Biochemist: A phenylalanine in a loop stands out at this site on ribulose-phosphate 3-epimerase from Vagococcus salmoninarum.

The target sequence is: MSLKFYPSLMCADFSHLEKEVKALEEAGIDMFHIDIMDGQYVANFAMGVQDIVAVRKATRKPIDVHLMVSNPSLYVNLFISLGVNLIYLHPETVPDLSQVIVEIKNQGCQVGLVISLTTDTEVVKKHLKTIDYLLIMTVPAGFSGQTFEGRSLDTIKRMTNYRQEEQLTFQLVIDGAVTKEIVAETKALGVNGFVLGTSVLFNQLASYKEIMKELRGGES

The starting minibinder, 68 residues long, is: GAEEEYEKARKQFKEAREEFEEYVREFSKKAKDGDVDDDDIDELIEKDRELEKAFFKLVEARRKRKKS

Modelled complex:
């Protein structure tokens, strides 16, 4: 099973964003993860349209956006037109979630749903046959550098068990305080992909290339 | 005072967000029709920058209000 690694660009050096994107691409990452916040759904601001435009120019790799905004439907067409390949939605921010999922997929863009620490998992279950990705937050949304929430392991186990029981095909991704140890532990639970931040990839002594080699277990 | 500065920053952020969202709606219509050019993207970036500035002014005003 090939693990997928998604660097969170809000953790990158913004004064050298193009250089960061190129270095990460050379290190063998799978898709760039861009956090979009509106200062209203979460009390922070991360990346914006200007950053998506810059990243798209710098790389042919896939780009995802994690929409932490009060009205994600407003932004779907905008981000797809800028070359975004995957949109993550918080289900509680989308009144007609089924319709928005169809609209994203009809434009050739992949769609994911987010389970935050407070999300009732029953809300997402009816959509799991139609989405491509499920993102489980292991920290509260909106800020980097937080501590992994152990209760997230129970949520991961429940969702991987449900995926197996219902013969579903979505890719399970975790985001928040991901370390080498967390990758190994949650891979065993059935996690497919990992959003990489400051706990493992950014602001480390080792190069991105060295870290990625270690995360993939050396050569395989 | 600090309360007045906070309320001013909050109003300015709300106004900047409303302007940005209206521009996003207009941009999205153009994108759907295939009419987006580099000038449209440059203006979208400028509106995004102004919204970011307004947000961080609000963050600073909030911190000052908490200290007072």
């Amino acid at each position: 099973m090939s693990l997928k690694f998604y660097p969170s660009l809000m953790c990158a050096d913004f004064s050298h964003l193009e250089k960061e994107v190129k270095a990460l691409e050379e290190a063998g990452i799978d898709m760039f993860h861009i956090d979009i916040m509106d200062g209203q759904y979460v009390a922070n601001f991360a990346m914006g349209v200007q950053d998506i435009v810059a990243v798209r120019k710098a790389t042919r790799k896939p780009i995802d956006v994690h929409l932490m905004v009060s009205n994600p439907s407003l932004y779907v067409n905008l981000f797809i037109s800028l070359g975004v390949n995957l949109i993550y939605l918080h289900p509680e921010t989308v009144p007609d979630l089924s319709q928005v999922i169809v609209e994203i997929k009809n434009q050739g863009c992949q769609v994911g749903l987010v389970i935050s620490l407070t999300t009732d998992t029953e809300v997402v279950k009816k959509h799991l046959k139609t989405i491509d990705y499920l993102l489980i937050m292991t920290v509260p949304a909106g800020f980097s550098g937080q501590t992994f929430e152990g209760r997230s392991l129970d949520t991961i186990k429940r969702m991987t068990n449900y995926r197996q029981e219902e013969q579903l095909t979505f890719q399970l991704v975790i985001d928040g305080a991901v370390t080498k140890e967390i990758v190994a532990e949650t891979k065993a639970l059935g996690v497919n992909g990992f959003v990489l931040g400051t706990s493992v990839l950014f602001n480390q002594l080792a190069s991105y290339k060295e870290i990625m080699k270690e995360l993939r277990g050396g050569e395989s | 005072g600090a309360e007045e500065e906070y309320e001013k920053a909050r109003k300015q952020f709300k106004e900047a967000r409303e302007e940005f969202e209206e521009y996003v709606r207009e941009f999205s219509k153009k994108a759907k029709d295939g009419d987006v050019d580099d000038d449209d993207i440059d203006e979208l970036i400028e509106k995004d920058r102004e919204l970011e500035k307004a947000f961080f002014k609000l963050v600073e005003a909030r911190r000052k209000r908490k200290k007072s």

How are its variants judged?

Structural biologist: Each is compared with the reference, the best design so far. All structures and binding effects are computed, not measured.

Biochemist: What does Glu52Lys do in the binder's second helix?

Structural biologist: It ranks about the same and is not kept. Glutamate only grazes target Gln50, while lysine lies against target Phe45 and forms a salt bridge with Asp51. Binder Asp48 loses its hydrogen bonds to target Gln50, which may offset that gain.

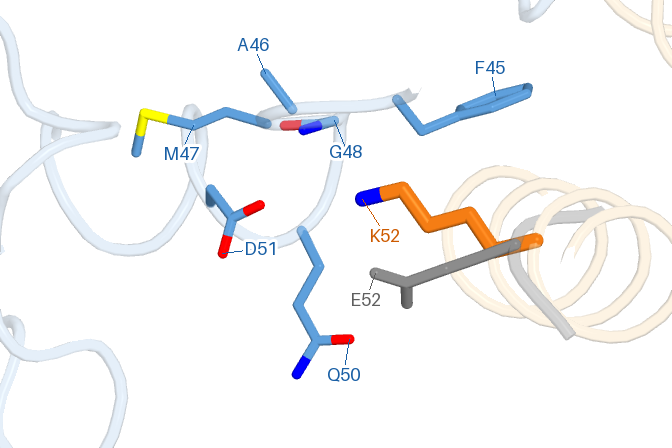
Glu52Lys, with the old side chain gray, the new one orange and target residues, including Phe45, Gln50 and Asp51, blue. Only one of the repeated predictions is pictured each time, with dashes for its possible hydrogen bonds; the discussion ignores those that don't recur across predictions.

Biochemist: And Lys64Ala, farther along that helix?

Structural biologist: It is predicted to be tolerated, without benefit, so the reference stands. Neither side chain makes steady contact with the target.

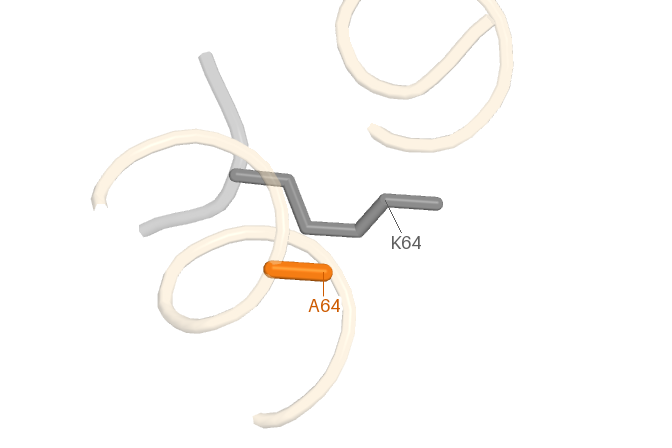
Lys64Ala, with no target residue close enough to draw.

Biochemist: What about Ile41Tyr, also in helix two?

Structural biologist: It underperforms in silico. Isoleucine rests against target Val53, whereas tyrosine meets Leu82 instead. The larger ring may fit this hydrophobic patch poorly.

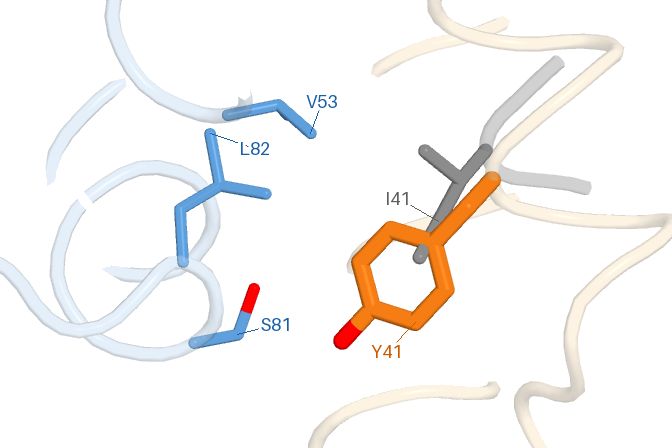
Ile41Tyr with target Val53, Ser81 and Leu82.

Biochemist: And Ile41Phe?

Structural biologist: That also ranks worse. It makes the same switch of partners, and binder Asp48 loses a hydrogen bond to target Gln50. Phenylalanine has no hydroxyl, so the shared problem is probably aromatic bulk.

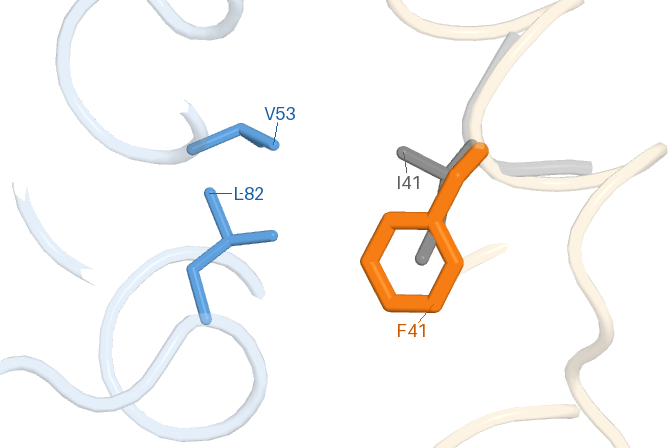
Ile41Phe with target Val53 and Leu82.

Biochemist: How does Val24Glu fare in helix one?

Structural biologist: It is predicted to be severely damaging. Valine nestles among target Leu74, Tyr75 and Leu78, where burying a charge would probably be costly. The variant has no reliable pose to check that against.

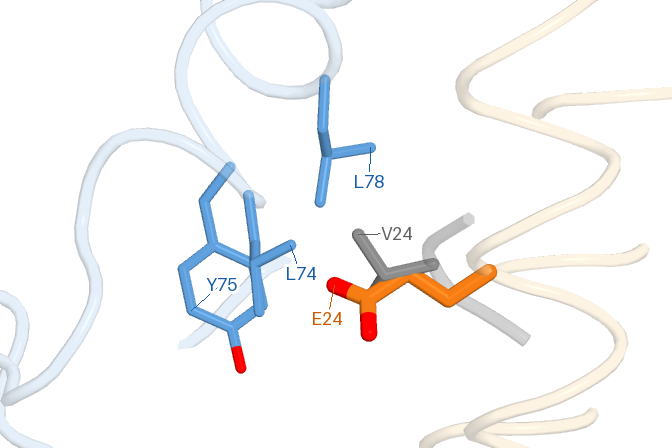
Val24Glu with target Leu74, Tyr75 and Leu78.

Biochemist: What about Glu21Ile/Ile45Tyr, one mutation in each helix?

Structural biologist: The pair ranks far worse. In the reference, Glu21 touches target Leu74, and Ile45 meets target Gln50 and Val53. The variant cannot be placed confidently, and neither mutation can be blamed alone.

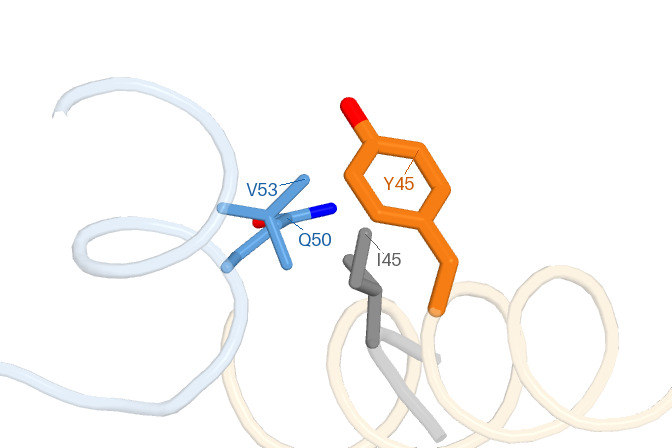
Ile45Tyr with target Gln50 and Val53.

Biochemist: And Glu21Pro by itself?

Structural biologist: It is predicted to bind far more weakly. Glutamate lies against target Leu74, but the variant's placement is uncertain. Proline lacks the backbone hydrogen that helical bonding needs, so it plausibly distorts helix one.

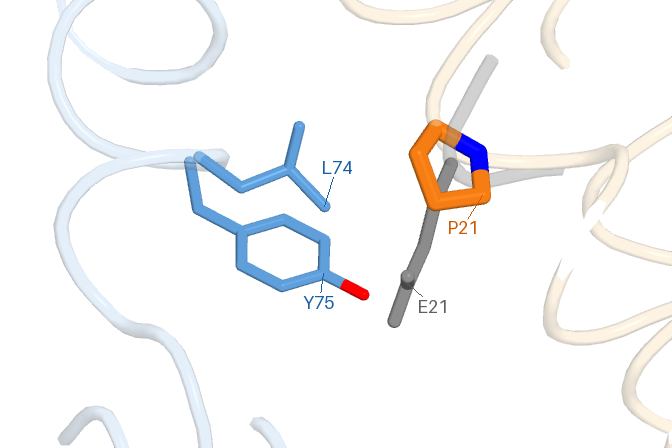
Glu21Pro with target Leu74 and Tyr75.

Biochemist: What happens with Phe13His, earlier in that helix?

Structural biologist: It ranks worse. Phenylalanine brushes target Asp38, histidine finds no steady partner, and binder Asp48 loses a hydrogen bond to target Gln50. These small differences do not clearly explain the result.

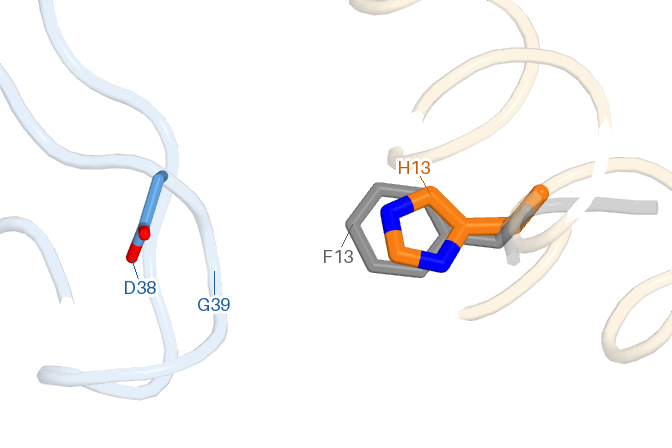
Phe13His with target Asp38 and Gly39.

Biochemist: How about Arg17Thr/Ile45Leu, spanning both helices?

Structural biologist: This variant underperforms in silico. The short threonine loses arginine's hydrogen bond to target Gln40, while leucine trades target Val53 for Val49 and keeps Gln50. Binder Asp48 also slips off target Gly48. The two mutations' effects cannot be separated.

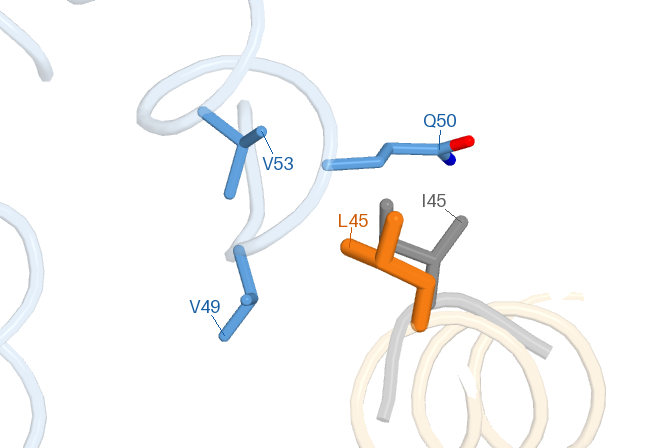
Ile45Leu with target Val49, Gln50 and Val53.

Biochemist: What does Ser28Ala do in helix one?

Structural biologist: Predicted binding is weaker. Serine lightly touches target Leu74, Asn77 and Leu78, and alanine only Asn77. The hydroxyl may suit this partly polar spot, though such faint contacts are thin evidence.

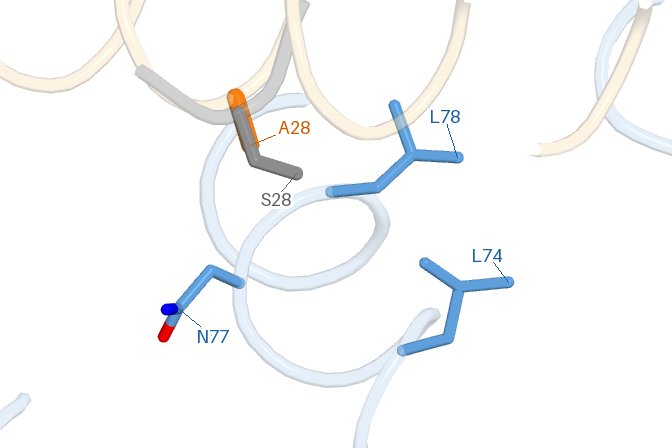
Ser28Ala with target Leu74, Asn77 and Leu78.

Biochemist: And Phe56Trp in helix two?

Structural biologist: The ranking hardly moves, so phenylalanine stays. It has no steady partner, whereas the larger tryptophan reaches target Phe45. Binder Asp48, however, loses its contact with target Gly48 and its hydrogen bonds to Gln50, perhaps cancelling the gain.

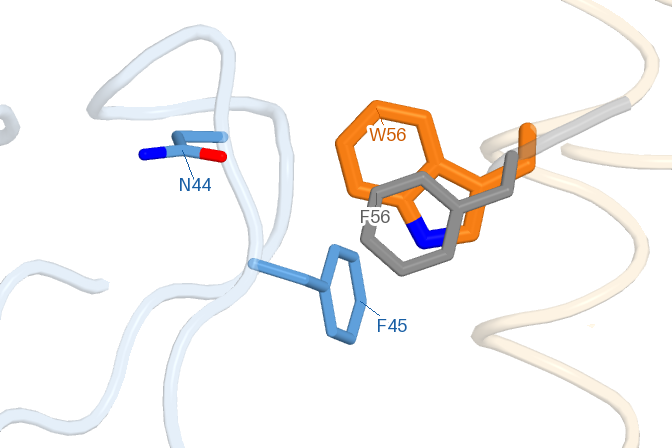
Phe56Trp with target Asn44 and Phe45.

Biochemist: What about Ala31Ser in helix one?

Structural biologist: It is neutral in silico and is not kept. Alanine skims target Ser81, and serine skims both Ser81 and Asn77. Neither small side chain engages firmly.

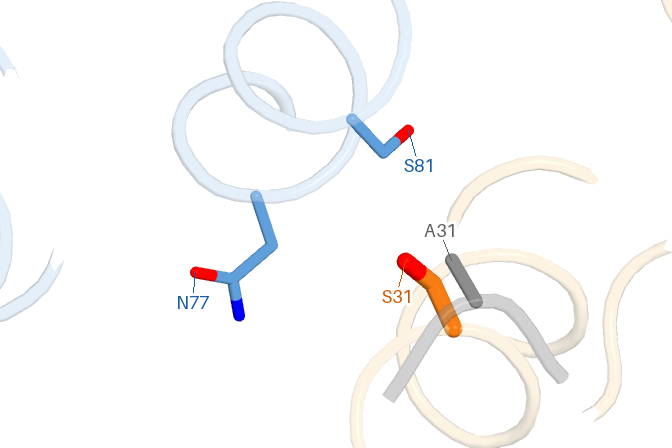
Ala31Ser with target Asn77 and Ser81.

Biochemist: And Arg25Phe in the same helix?

Structural biologist: It ranks about level, leaving the starting design as the reference. Either side chain leans on target Leu74, suggesting that arginine's carbon chain serves as well as a ring. Binder Glu21 gains a hydrogen bond to target Tyr75 but nears the like charge of target Asp38.

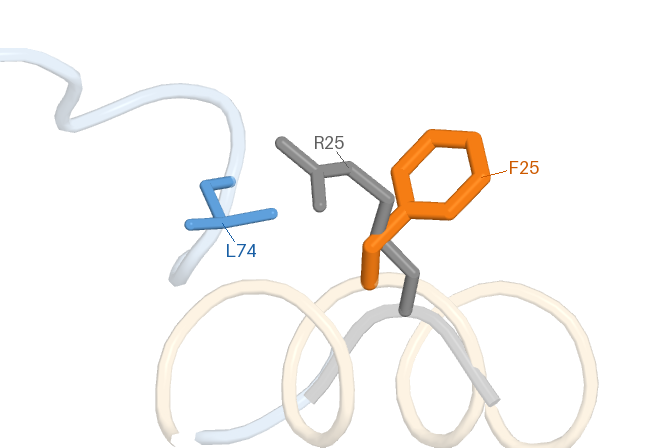
Arg25Phe with target Leu74.

Biochemist: What does Asp48Glu do in helix two?

Structural biologist: It outperforms the reference in silico and is carried forward. Both acids lie against target Gly48 and Val49 and hydrogen-bond to the Val49 backbone, but glutamate gives up the bonds to Gln50. Binder Phe13, Ile45 and Phe55 gain contacts with target Gly39, Val49 and Ala43, respectively. The extra methylene may let the helices settle better while still holding the loop.

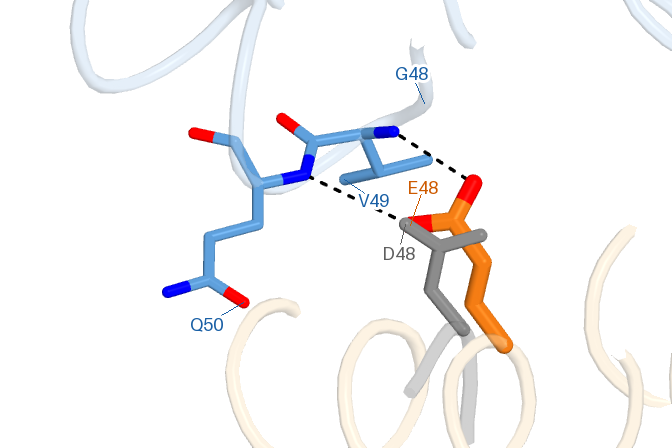
Asp48Glu with target Gly48, Val49 and Gln50.

Biochemist: How does Val24Leu fare on that background?

Structural biologist: It is predicted to bind more tightly and becomes the reference. Leucine keeps target Leu74 and Tyr75 but lets go of Leu78. Binder Ser28 now hydrogen-bonds to target Asn77, binder Ala31 rests against that asparagine, and binder Phe56 reaches target Phe45. A longer aliphatic side chain seems to adjust the fit while keeping the patch hydrophobic.

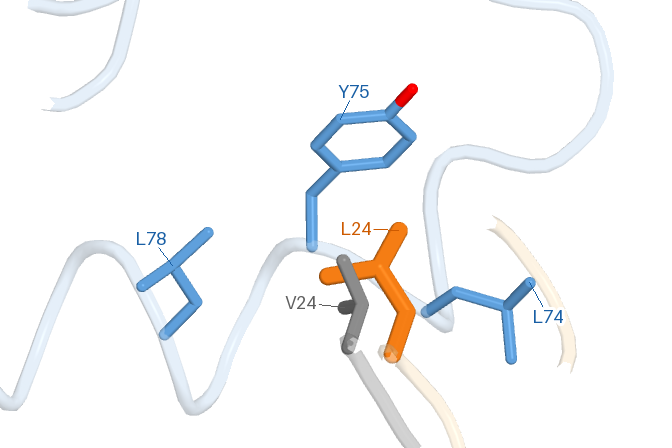
Val24Leu with target Leu74, Tyr75 and Leu78.

Biochemist: And Leu24Tyr/Glu48Asn?

Structural biologist: It ranks far worse. Leucine's contacts with target Leu74 and Tyr75 and glutamate's bond to the target Val49 backbone are both at stake, and no dependable pose emerges. Tyrosine might crowd its patch, or asparagine might hold the loop poorly, but the pair cannot tell us which.

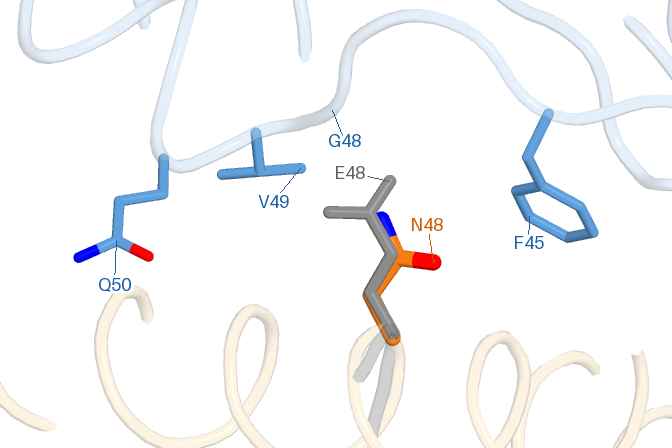
Glu48Asn, laid onto the earlier design's pose, with target Phe45, Gly48, Val49 and Gln50.

Biochemist: What about Arg17His/Ala31Tyr, both in helix one?

Structural biologist: The pair is predicted to be advantageous, and both are kept. Histidine still touches target Gln40 but hydrogen-bonds to Asp38 instead. Tyrosine retains alanine's contact with target Asn77, adds Ser81 and is long enough to hydrogen-bond to Gln107. Binder Phe13 also gains target Gln40, and binder Glu21 hydrogen-bonds to target Asn71. The wider polar network may explain the gain, though neither mutation earns the credit alone.

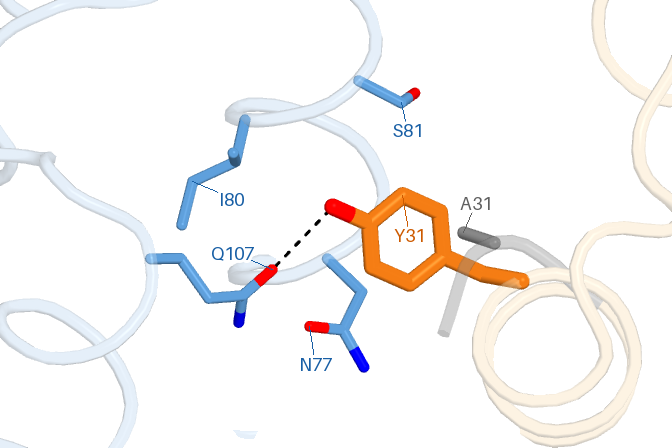
Ala31Tyr with target Asn77, Ile80, Ser81 and Gln107.

Biochemist: And Tyr31Ile/Phe55Tyr, one in each helix?

Structural biologist: It underperforms in silico, so the reference holds. Isoleucine touches target Asn77 and Leu78 but loses Ser81 and the bond to Gln107. Tyr55 keeps phenylalanine's loop contacts and adds hydrogen bonds to the backbone of target Ala43 and Asn44. Binder Leu44 gains target Val49, while binder Phe27 and Ile41 lose target Ser81 and Leu82, respectively. The losses may outweigh the new bonds, but neither mutation is isolated.

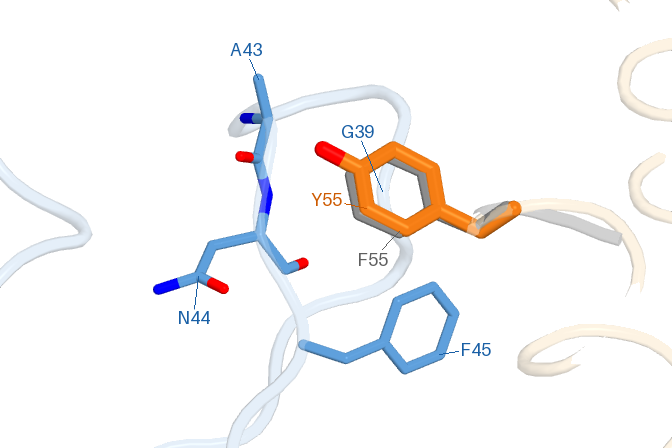
Phe55Tyr with target Gly39, Ala43, Asn44 and Phe45.

Biochemist: Which design ranks best overall?

Structural biologist: The one carrying Arg17His/Val24Leu/Ala31Tyr/Asp48Glu. It ranks far better than the start, and its interface is confidently predicted.

Its sequence is: GAEEEYEKARKQFKEAHEEFEEYLREFSKKYKDGDVDDDDIDELIEKERELEKAFFKLVEARRKRKKS

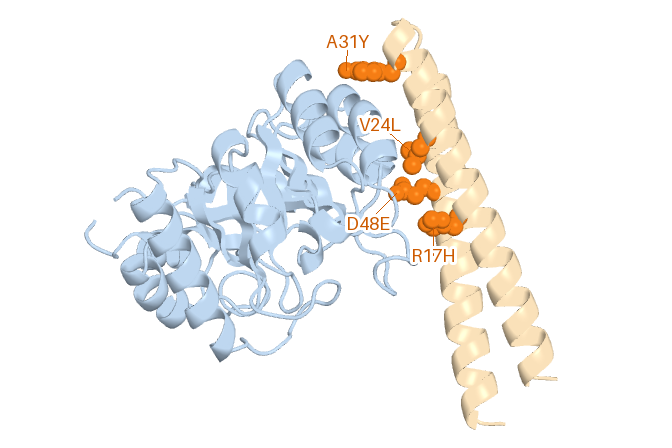
The final complex, with the target pale blue, the binder pale orange and side chains that differ from the start as orange spheres.

Biochemist: So what does this target want from a binder?

Structural biologist: The predictions favor hydrophobic contact from both helices. Binder Phe20, Leu24, Phe27, Ile41 and Leu44 cover the target's helical patch of Leu74, Tyr75, Leu78 and Leu82. Binder Leu51, Phe55 and Phe56 gather around target Phe45, while binder Ile45 meets target Val49 and binder Phe13 meets target Gly39 and Gln40.

Around that, they favor polar groups with the right reach: glutamate at binder position 48 for the target Val49 backbone, serine at 28 for target Asn77 and, taken as a pair, histidine at 17 and tyrosine at 31 for target Asp38 and Gln107.

They disfavor a negative charge at binder position 24, proline at 21, aromatic rings at 41, histidine at 13 and alanine at 28. An added salt bridge or hydrogen bond need not improve predicted binding when contacts are lost elsewhere.